Designing an antibody Fv against a J domain-containing protein

The target is a J domain-containing protein from Pentapetalae, possibly a single domain of it: MTEEEDGPPNKELYALLHISPEASDEEIRKAYRQWAQIYHPDKYQAPHMKDIATENFQRICEAYEILCDENKRQIYDIYGMEGLTSGLELGPNLNKAQEIKEELERLKRRKEEEKPLHI

The starting Fv, with heavy (HC) and light (LC) chains each numbered sequentially, is: VH: EVQLLESGGGLVQPGGSLRLSCAASGFTVDDKHMAWVRQAPGKGLEWVSRIYRGVDITHYADSVKGRFTISRDNSKNTLYLQMNSLRAEDTAVYYCAGEVLLITSSGDSPIHRAAVHWGQGTLVTVSS VL: DIQMTQSPSSLSASVGDRVTITCRASQSYRNNLAWYQQKPGKAPKLLIYKVSNLFTGVPSRFSGSGSGTEFSLTISGLQPDDFATYYCQQNNVDSMTFGQGTKVEIK

The two are predicted to dock like this:
């Protein structure tokens, strides 16, 4: 049933690290370091537990690599992972996340003015 | 501009030790997962070790476990590979590599970490 | 660990040819499959990541395909600059695994 929210998609990476979406850069780094030690695969001997820890370790690494990058974090906060997958090739220009949003709205408005609505 | 420069290679006898260095510029060595990859003469690429960004968690290939140690010194922005109990089969060019998170719309996960930055390599020869 | 087997180990082709290199993985892992090019005396260069995505600056004559345990690299319209050795590589959780390489030689 789609009426119940599972949480906004722009919070999943923060949830993996068990931190607030408003977390500071230092809070993000500390959470990453703590979870990396917990999920370190070499701390588990049982194969099933090692597999679980190993997968979680990679997930927290990926979350950290996105959230510690100021530009990727800005895009993630606004557009979620979809924003990142659509904007990857604009890496050096990711500071333009707000500018990209404004540019898209400007282009959308221009197209509406040029193409009248059909009945 | 990212650059990696390996040094410290040379000729060493079996059982000996050698420390390789990889000086990084254009980024902080602690801000990327870093790896060593080697290539024996006329052979393919073989991953040796990784150290994870921001933590002192490391992994090693089975062929070097217990003999090699990867580390970094953030004050010198340098990655190291300490190689002990060297064997003839350790003879190779040793590359330093920096891993980058790449994001795409493909597959179940949009994320792929790949070795994007490479040094030019340093030759280690283990011979009597 | 994932093992990667490439074929062929070498091939000879002419400029303009279409060549295909295959890579078989012992296990599937998220389709995190990359292709690297290496010229003699040089470090490897990333060509393709996540099976089919061209890395920045890579010519469009390179393409990748596959999924699961079978992958391929295709060069459409081989150029002299493509004379090199090619490696497939898959990350697993705690390591990188390279194929043994495919040397592409000009006829």
């Amino acid at each position: 049933m789609t009426e119940e929210e599972d949480g906004p998609p722009n919070k999943e990476l923060y949830a993996l690290l068990h931190i607030s979406p408003e977390a500071s850069d230092e809070e993000i780094r500390k959470a990453y370091r703590q979870w990396a030690q917990i999920y370190h695969p070499d701390k588990y001997q049982a194969p099933h537990m090692k597999d679980i820890a190993t997968e979680n370790f990679q997930r927290i690494c990926e979350a950290y690599e996105i959230l510690c990058d100021e530009n990727k974090r800005q895009i993630y906060d606004i557009y979620g992972m979809e924003g990142l997958t659509s904007g990857l090739e604009l890496g050096p220009n990711l500071n333009k996340a707000q500018e990209i949003k404004e540019e898209l709205e400007r282009l959308k408005r221009r197209k509406e003015e040029e193409k009248p609505l059909h009945i | 501009e990212v650059q990696l420069l390996e040094s410290g290679g040379g000729l060493v006898q079996p059982g000996g030790s050698l420390r390789l260095s990889c000086a990084a510029s254009g980024f902080t060595v602690d801000d990327k997962h870093m790896a060593w990859v080697r290539q024996a003469p006329g052979k393919g690429l073989e991953w040796v070790s990784r150290i994870y960004r921001g933590v002192d968690i490391t992994h090693y290939a089975d062929s070097v476990k217990g003999r090699f140690t990867i580390s970094r010194d953030n004050s010198k922005n340098t990655l190291y590979l300490q190689m002990n109990s060297l064997r003839a089969e350790d003879t190779a060019v040793y590359y330093c590599a920096g891993e980058v998170l790449l994001i795409t719309s493909s597959g179940d996960s949009p994320i792929h970490r790949a070795a994007v930055h490479w040094g030019q390599g340093t030759l280690v020869t283990v011979s009597s | 660990d994932i093992q990667m087997t490439q074929s062929p180990s070498s091939l000879s082709a002419s400029v303009g040819d279409r060549v295909t290199i295959t890579c078989r993985a012992s296990q599937s892992y998220r389709n995190n499959l990359a292709w690297y090019q290496q010229k003699p005396g040089k470090a490897p260069k990333l060509l393709i990541y996540k099976v089919s995505n061209l890395f920045t600056g890579v010519p469009s004559r390179f393409s990748g395909s596959g999924s699961g345990t079978e992958f391929s690299l295709t060069i459409s319209g081989l150029q002299p600059d493509d004379f090199a050795t090619y490696y497939c590589q898959q990350n697993n959780v705690d390591s990188m695994t390279f194929g043994q390489g495919t040397k592409v030689e000009i006829k």

Every structure and binding outcome described here is a computational prediction, not a measurement.

Variant 1. We begin with HC D30H/Y52K/R113N and LC R30V. HC Asp30 has no steady contact, while HC Tyr52, in CDR-H2, packs against the target's Phe57 and Cys61. HC Arg113, in CDR-H3, hydrogen-bonds to target Gln58 and forms a salt bridge with Glu65, and LC Arg30, in CDR-L1, pairs with Glu55 and Glu62. Predicted affinity is far lower, and the start remains our working design. The model finds no reliable binding mode. Losing an aromatic contact and both arginines' salt bridges is a plausible cause, though we cannot divide the blame.

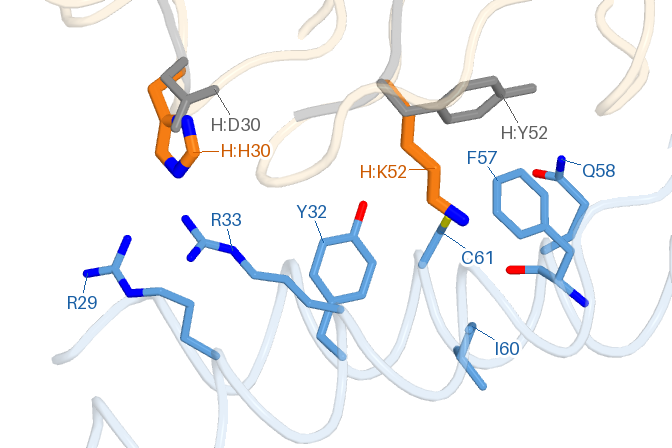
HC Y52K and D30H, laid onto the earlier pose near target Tyr32, Phe57 and Cys61, with old side chains gray, new ones orange and target residues blue. Throughout, dashed lines are the polar contacts of just the one model drawn; the text goes by what most predictions agree on, which may be fewer bonds.

Variant 2. Next come HC R53K/I57V/P110R and LC Y29F. HC Arg53 lies against target Tyr64 and Glu65, its backbone hydrogen-bonded to Tyr32. HC Ile57 touches target Ala36, Gln37, His40 and Phe57, HC Pro110 rests on Thr85, and LC Tyr29 grazes Glu55 and Gln58. This set comes out behind in the prediction and is dropped. Lysine preserves the arginine's contacts, but the shorter valine loses Gln37, and HC Arg110 and LC Phe29 find no steady partner. Thinner packing may outweigh a new backbone hydrogen bond from HC Thr58 to target His40.

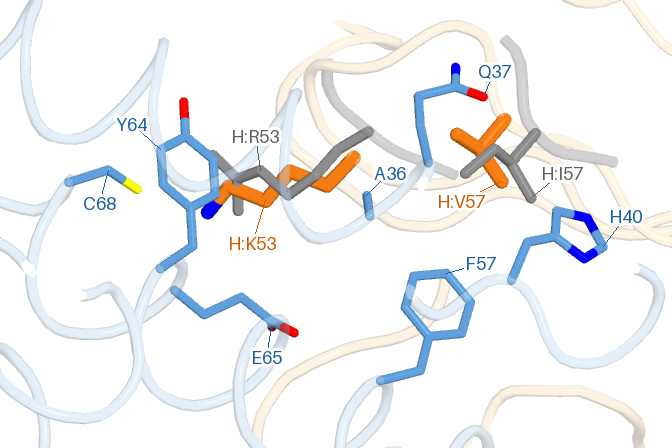
HC R53K and I57V, with target Ala36, Gln37, His40, Phe57, Tyr64 and Glu65.

Variant 3. HC Y52L/I57H/R113K changes two residues that pack on target Phe57, along with the arginine that reaches Gln58 and Glu65. The variant is much less likely to bind, by the model, so we leave it. No convincing pose emerges. Leucine keeps hydrophobicity and lysine keeps charge, so side-chain shape may matter too, although the more polar histidine could also be responsible.

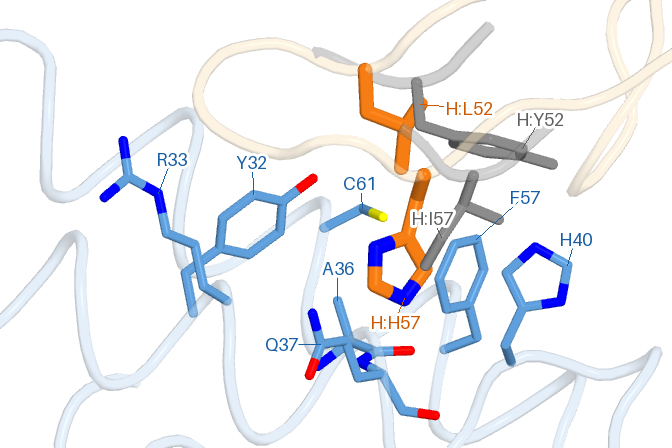
HC I57H and Y52L, with target Ala36, His40, Phe57 and Cys61.

Variant 4. Now consider HC Y52W/H59F/I103F/R113H. Besides the Tyr52 and Arg113 contacts, this involves HC His59, which sits on target Pro41, and HC Ile103, which packs against Lys72, Leu84 and Thr85. These changes are expected to hurt badly, and none is kept. The binder cannot be placed with confidence. Larger rings may crowd the interface, and histidine, shorter and mostly neutral, is probably a poor partner for target Glu65.

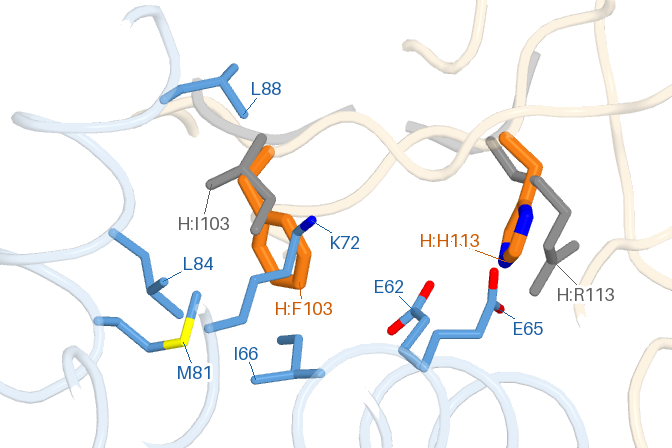
HC I103F and R113H, laid onto the earlier pose, with target Glu65, Lys72 and Leu84.

Variant 5. Here we have HC I111R and LC Y49F. HC Ile111, in CDR-H3, packs against target Glu62, and LC Tyr49 is a framework residue without steady contact. The modelled interaction gets far weaker, and the working design stands. There is no dependable pose to inspect. An arginine beside a glutamate sounds attractive, but target Ile66 and Met81 are also nearby, and burying a charge among them could be costly. The framework change cannot be excluded as a cause.

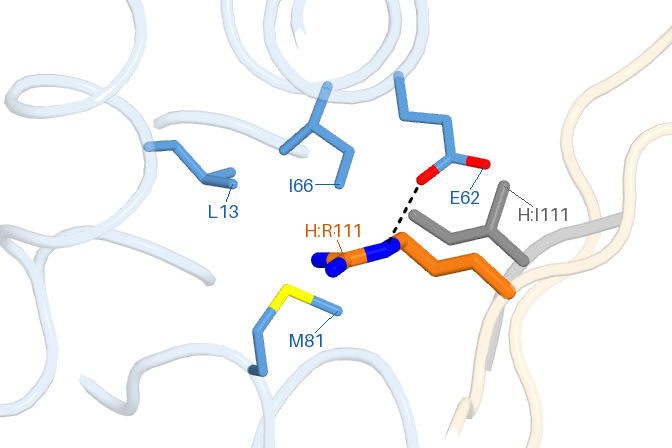
HC I111R, with target Leu13, Glu62, Ile66 and Met81.

Variant 6. We turn to HC H33V/Y52R and LC Y29L. HC His33, in CDR-H1, hydrogen-bonds to target Glu65, HC Tyr52 covers Phe57 and Cys61, and LC Tyr29 only brushes the target. The combination falls far behind in the prediction and is discarded. Again the pose is uncertain. Valine cannot make the histidine's hydrogen bond, and arginine likely suits the nonpolar patch less well than tyrosine.

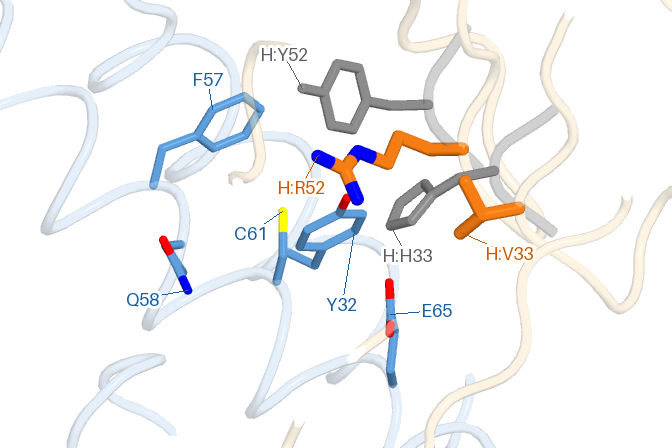
HC Y52R and H33V, with target Phe57, Cys61 and Glu65.

Variant 7. HC H33N/L102F and LC R30E alter the histidine bonded to target Glu65, a CDR-H3 leucine with no steady contact, and the arginine bridging Glu55 and Glu62. Predicted affinity is lower, so nothing carries forward. HC Asn33 hardly reaches Glu65, and HC Phe102 finds no partner. LC Glu30 gains a hydrogen bond to target Gln58 and a salt bridge with Arg59, but sits close to the like-charged Glu55. That repulsion and the lost bonds probably outweigh the gains.

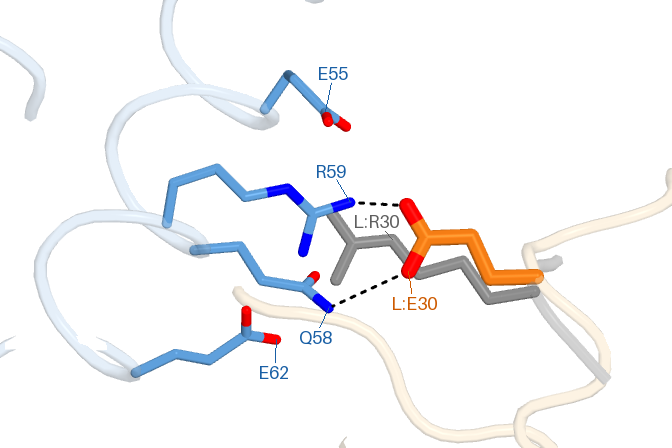
LC R30E, with target Glu55, Gln58, Arg59 and Glu62.

Variant 8. The changes are HC T58S/L101F/L102F. Thr58, in CDR-H2, skims target His40 and Asp42, Leu101, in CDR-H3, packs on Glu65 and Ile66, and Leu102 has no steady contact. This variant comes out ahead in the prediction and becomes the working design. HC Phe101 extends the packing to target Glu62, and HC Arg53 gains a salt bridge with Glu65, although HC His33 loses its hydrogen bond and HC Tyr52 leaves Cys61. Since Ser58 and Phe102 contribute little direct contact, the broad ring at 101 is the likeliest explanation, but it is not tested alone.

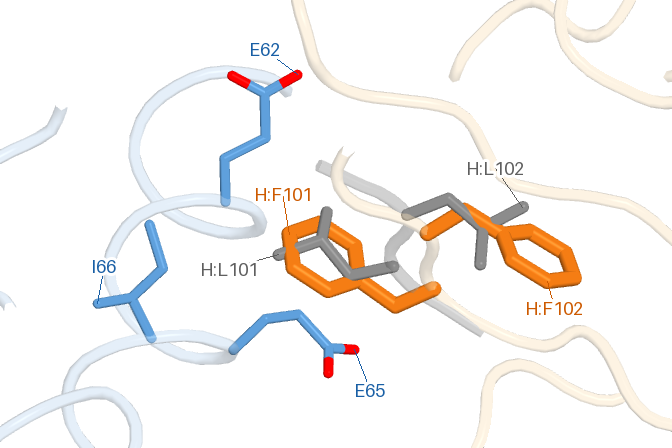
HC L101F and L102F, with target Glu62, Glu65 and Ile66.

Variant 9. On that background we try HC Y52F/I57Y and LC R30Y/V93P. HC Tyr52 touches target Phe57, HC Ile57 spans Ala36, Gln37, His40 and Phe57, LC Arg30 holds its salt bridges, and LC Val93, in CDR-L3, packs on Phe57 and Gln58. By the model, binding is much less likely, and we stay with variant 8. HC Phe52 keeps its contact, but HC Tyr57 retains only His40, and LC Pro93 shifts from Phe57 to Thr54. LC Tyr30 hydrogen-bonds to Glu55 without supplying a charge. Lost packing and lost salt bridges probably both contribute.

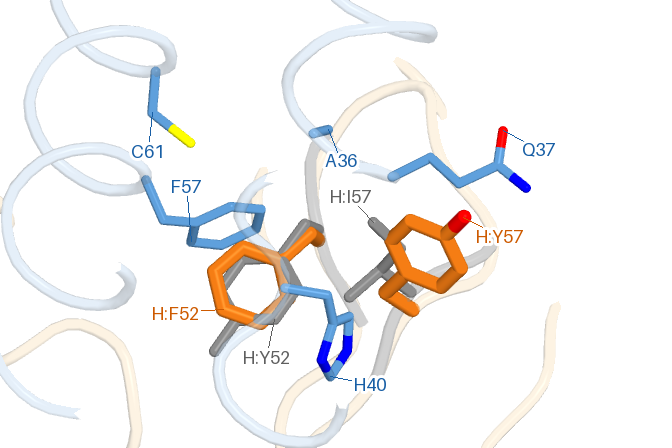
HC I57Y and Y52F, with target Ala36, Gln37, His40 and Phe57.

Variant 10. Take HC R53K/F101L/T104S and LC N32R. HC Arg53 packs on target Tyr64 and pairs with Glu65, while HC Phe101 covers Glu62, Glu65 and Ile66. HC Thr104 and LC Asn32 graze Thr85 and Gln58, respectively. The modelled interaction weakens sharply, and the set is rejected. HC Lys53 keeps the backbone bond to Tyr32 but loses Tyr64 and the salt bridge, and HC Leu101 touches only Glu65. The other two remain marginal, so the likely cause is a looser grip around Glu65.

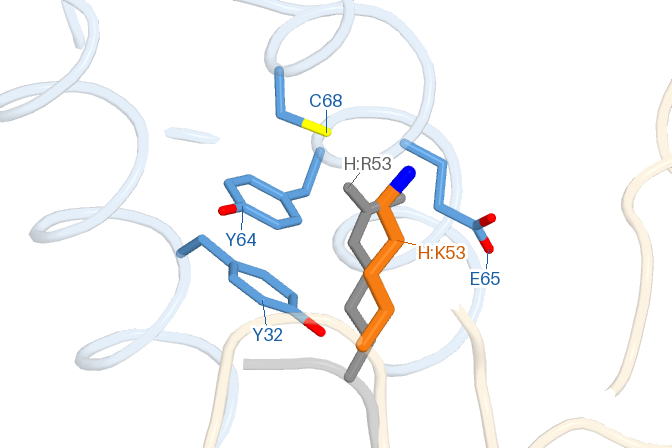
HC R53K, with target Tyr32, Tyr64 and Glu65.

Variant 11. This one carries HC G54D/F101V/S105T/I111L. Gly54 makes a backbone hydrogen bond to target Arg33, Phe101 covers Glu62, Glu65 and Ile66, Ser105 brushes Thr85, and Ile111 rests on Glu62. Predicted affinity is essentially unchanged, and variant 8 stays. HC Val101 touches only Glu65. However, HC Asp54 keeps the backbone bond while adding packing on Tyr32 and a hydrogen bond to Tyr64, HC Thr105 packs on Thr85, and HC Leu111 also reaches Glu65. Gains and losses appear to cancel.

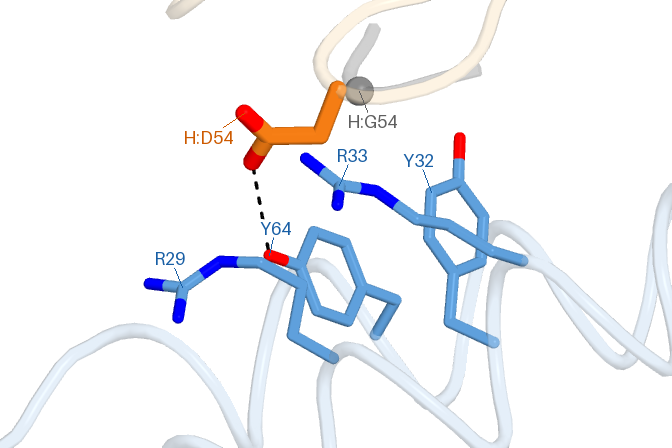
HC G54D, with target Tyr32, Arg33 and Tyr64.

Variant 12. HC R53Q/I111F replaces the arginine paired with target Glu65 and the isoleucine on Glu62. The pair is expected to help, and both enter the working design. HC Gln53 retains the packing and backbone bond, with a hydrogen bond replacing the salt bridge. HC Phe111 reaches beyond Glu62 to Ile66 and Met81, while HC Phe101 gives up Ile66. Covering this hydrophobic patch with a large nonpolar ring probably helps, though the two changes are not separated.

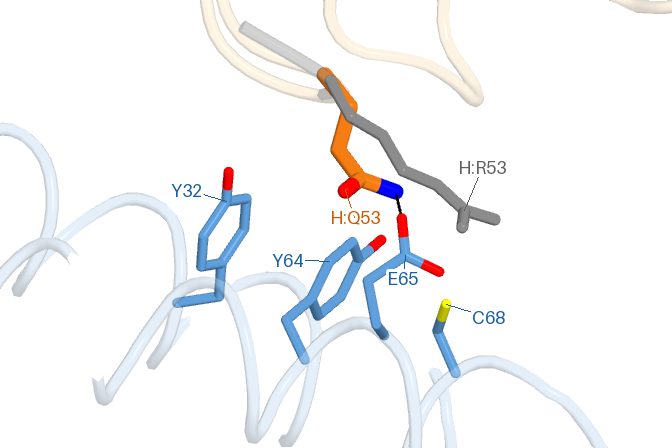
HC R53Q, with target Tyr32, Tyr64 and Glu65.

Variant 13. Next are HC Q53R/D108G and LC N32G/S95R. HC Gln53 hydrogen-bonds to target Glu65, LC Asn32 skims Gln58, and HC Asp108 and LC Ser95 have no steady partners. Predicted affinity is higher, and we adopt all four changes. HC Arg53 restores the salt bridge, while the other new residues make no steady contact. LC Asn31 gains a hydrogen bond to Gln58, as LC Tyr29 and Val93 lose their hydrogen bonds. A more positive binder may suit this acidic surface, and the glycines may let the loops adjust, but the contacts do not settle it.

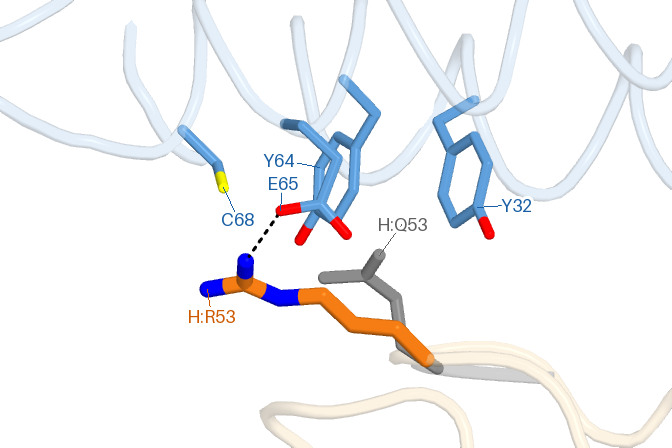
HC Q53R, with target Tyr32, Tyr64 and Glu65.

Variant 14. Here the changes are HC I103V/F111I and LC R30K. HC Ile103 touches target Lys72, Leu84 and Thr85, HC Phe111 covers Glu62, Ile66 and Met81, and LC Arg30 bridges Glu55 and Glu62. The modelled interaction gets weaker, so variant 13 stays. HC Val103 loses Lys72, HC Ile111 keeps only Glu62, and LC Lys30 makes no steady contact. Each replacement preserves the general chemistry but apparently lacks the necessary reach.

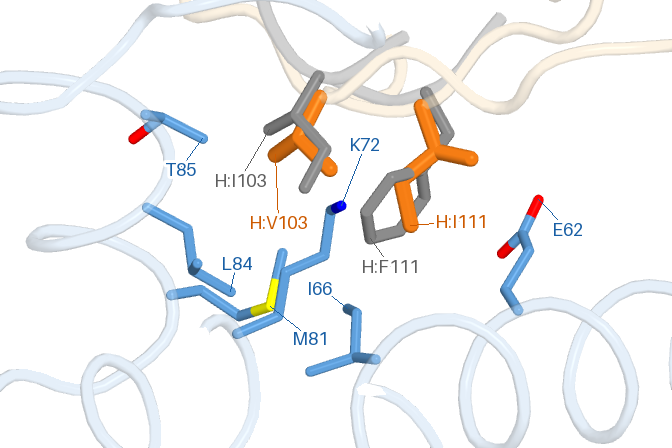
HC I103V and F111I, with target Glu62, Ile66, Lys72, Met81, Leu84 and Thr85.

The best design overall is variant 13, far ahead of the start in the prediction and with a confidently modelled interface. It carries HC T58S/L101F/L102F/D108G/I111F and LC N32G/S95R.

Its sequence is: VH: EVQLLESGGGLVQPGGSLRLSCAASGFTVDDKHMAWVRQAPGKGLEWVSRIYRGVDISHYADSVKGRFTISRDNSKNTLYLQMNSLRAEDTAVYYCAGEVFFITSSGGSPFHRAAVHWGQGTLVTVSS VL: DIQMTQSPSSLSASVGDRVTITCRASQSYRNGLAWYQQKPGKAPKLLIYKVSNLFTGVPSRFSGSGSGTEFSLTISGLQPDDFATYYCQQNNVDRMTFGQGTKVEIK

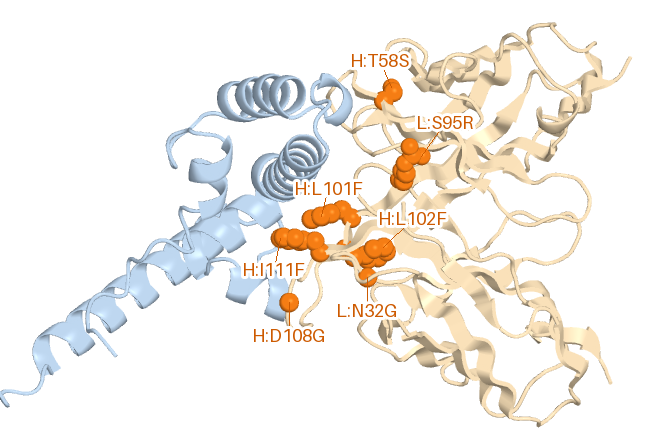
The whole final complex, with the target pale blue, the binder pale orange and side chains that differ from the start as orange spheres.

So what does this target want? The predictions favor positive charge facing its glutamates: HC Arg53 and Arg113 at Glu65, and LC Arg30 at Glu55 and Glu62. They favor broad nonpolar side chains in CDR-H3, with Phe101 over target Glu62 and Glu65, Phe111 reaching Ile66 and Met81, and Ile103 against Lys72, Leu84 and Thr85. Around target Phe57, they favor keeping HC Tyr52, HC Ile57 and LC Val93, with the backbone of HC residues 53 and 54 bonded to target Tyr32 and Arg33.

The predictions argue against lysine in place of those arginines, a negative charge at LC 30, a positive charge at HC 111, and rings at HC 57 or 103. Because every variant combines changes, these preferences remain inferences about individual positions.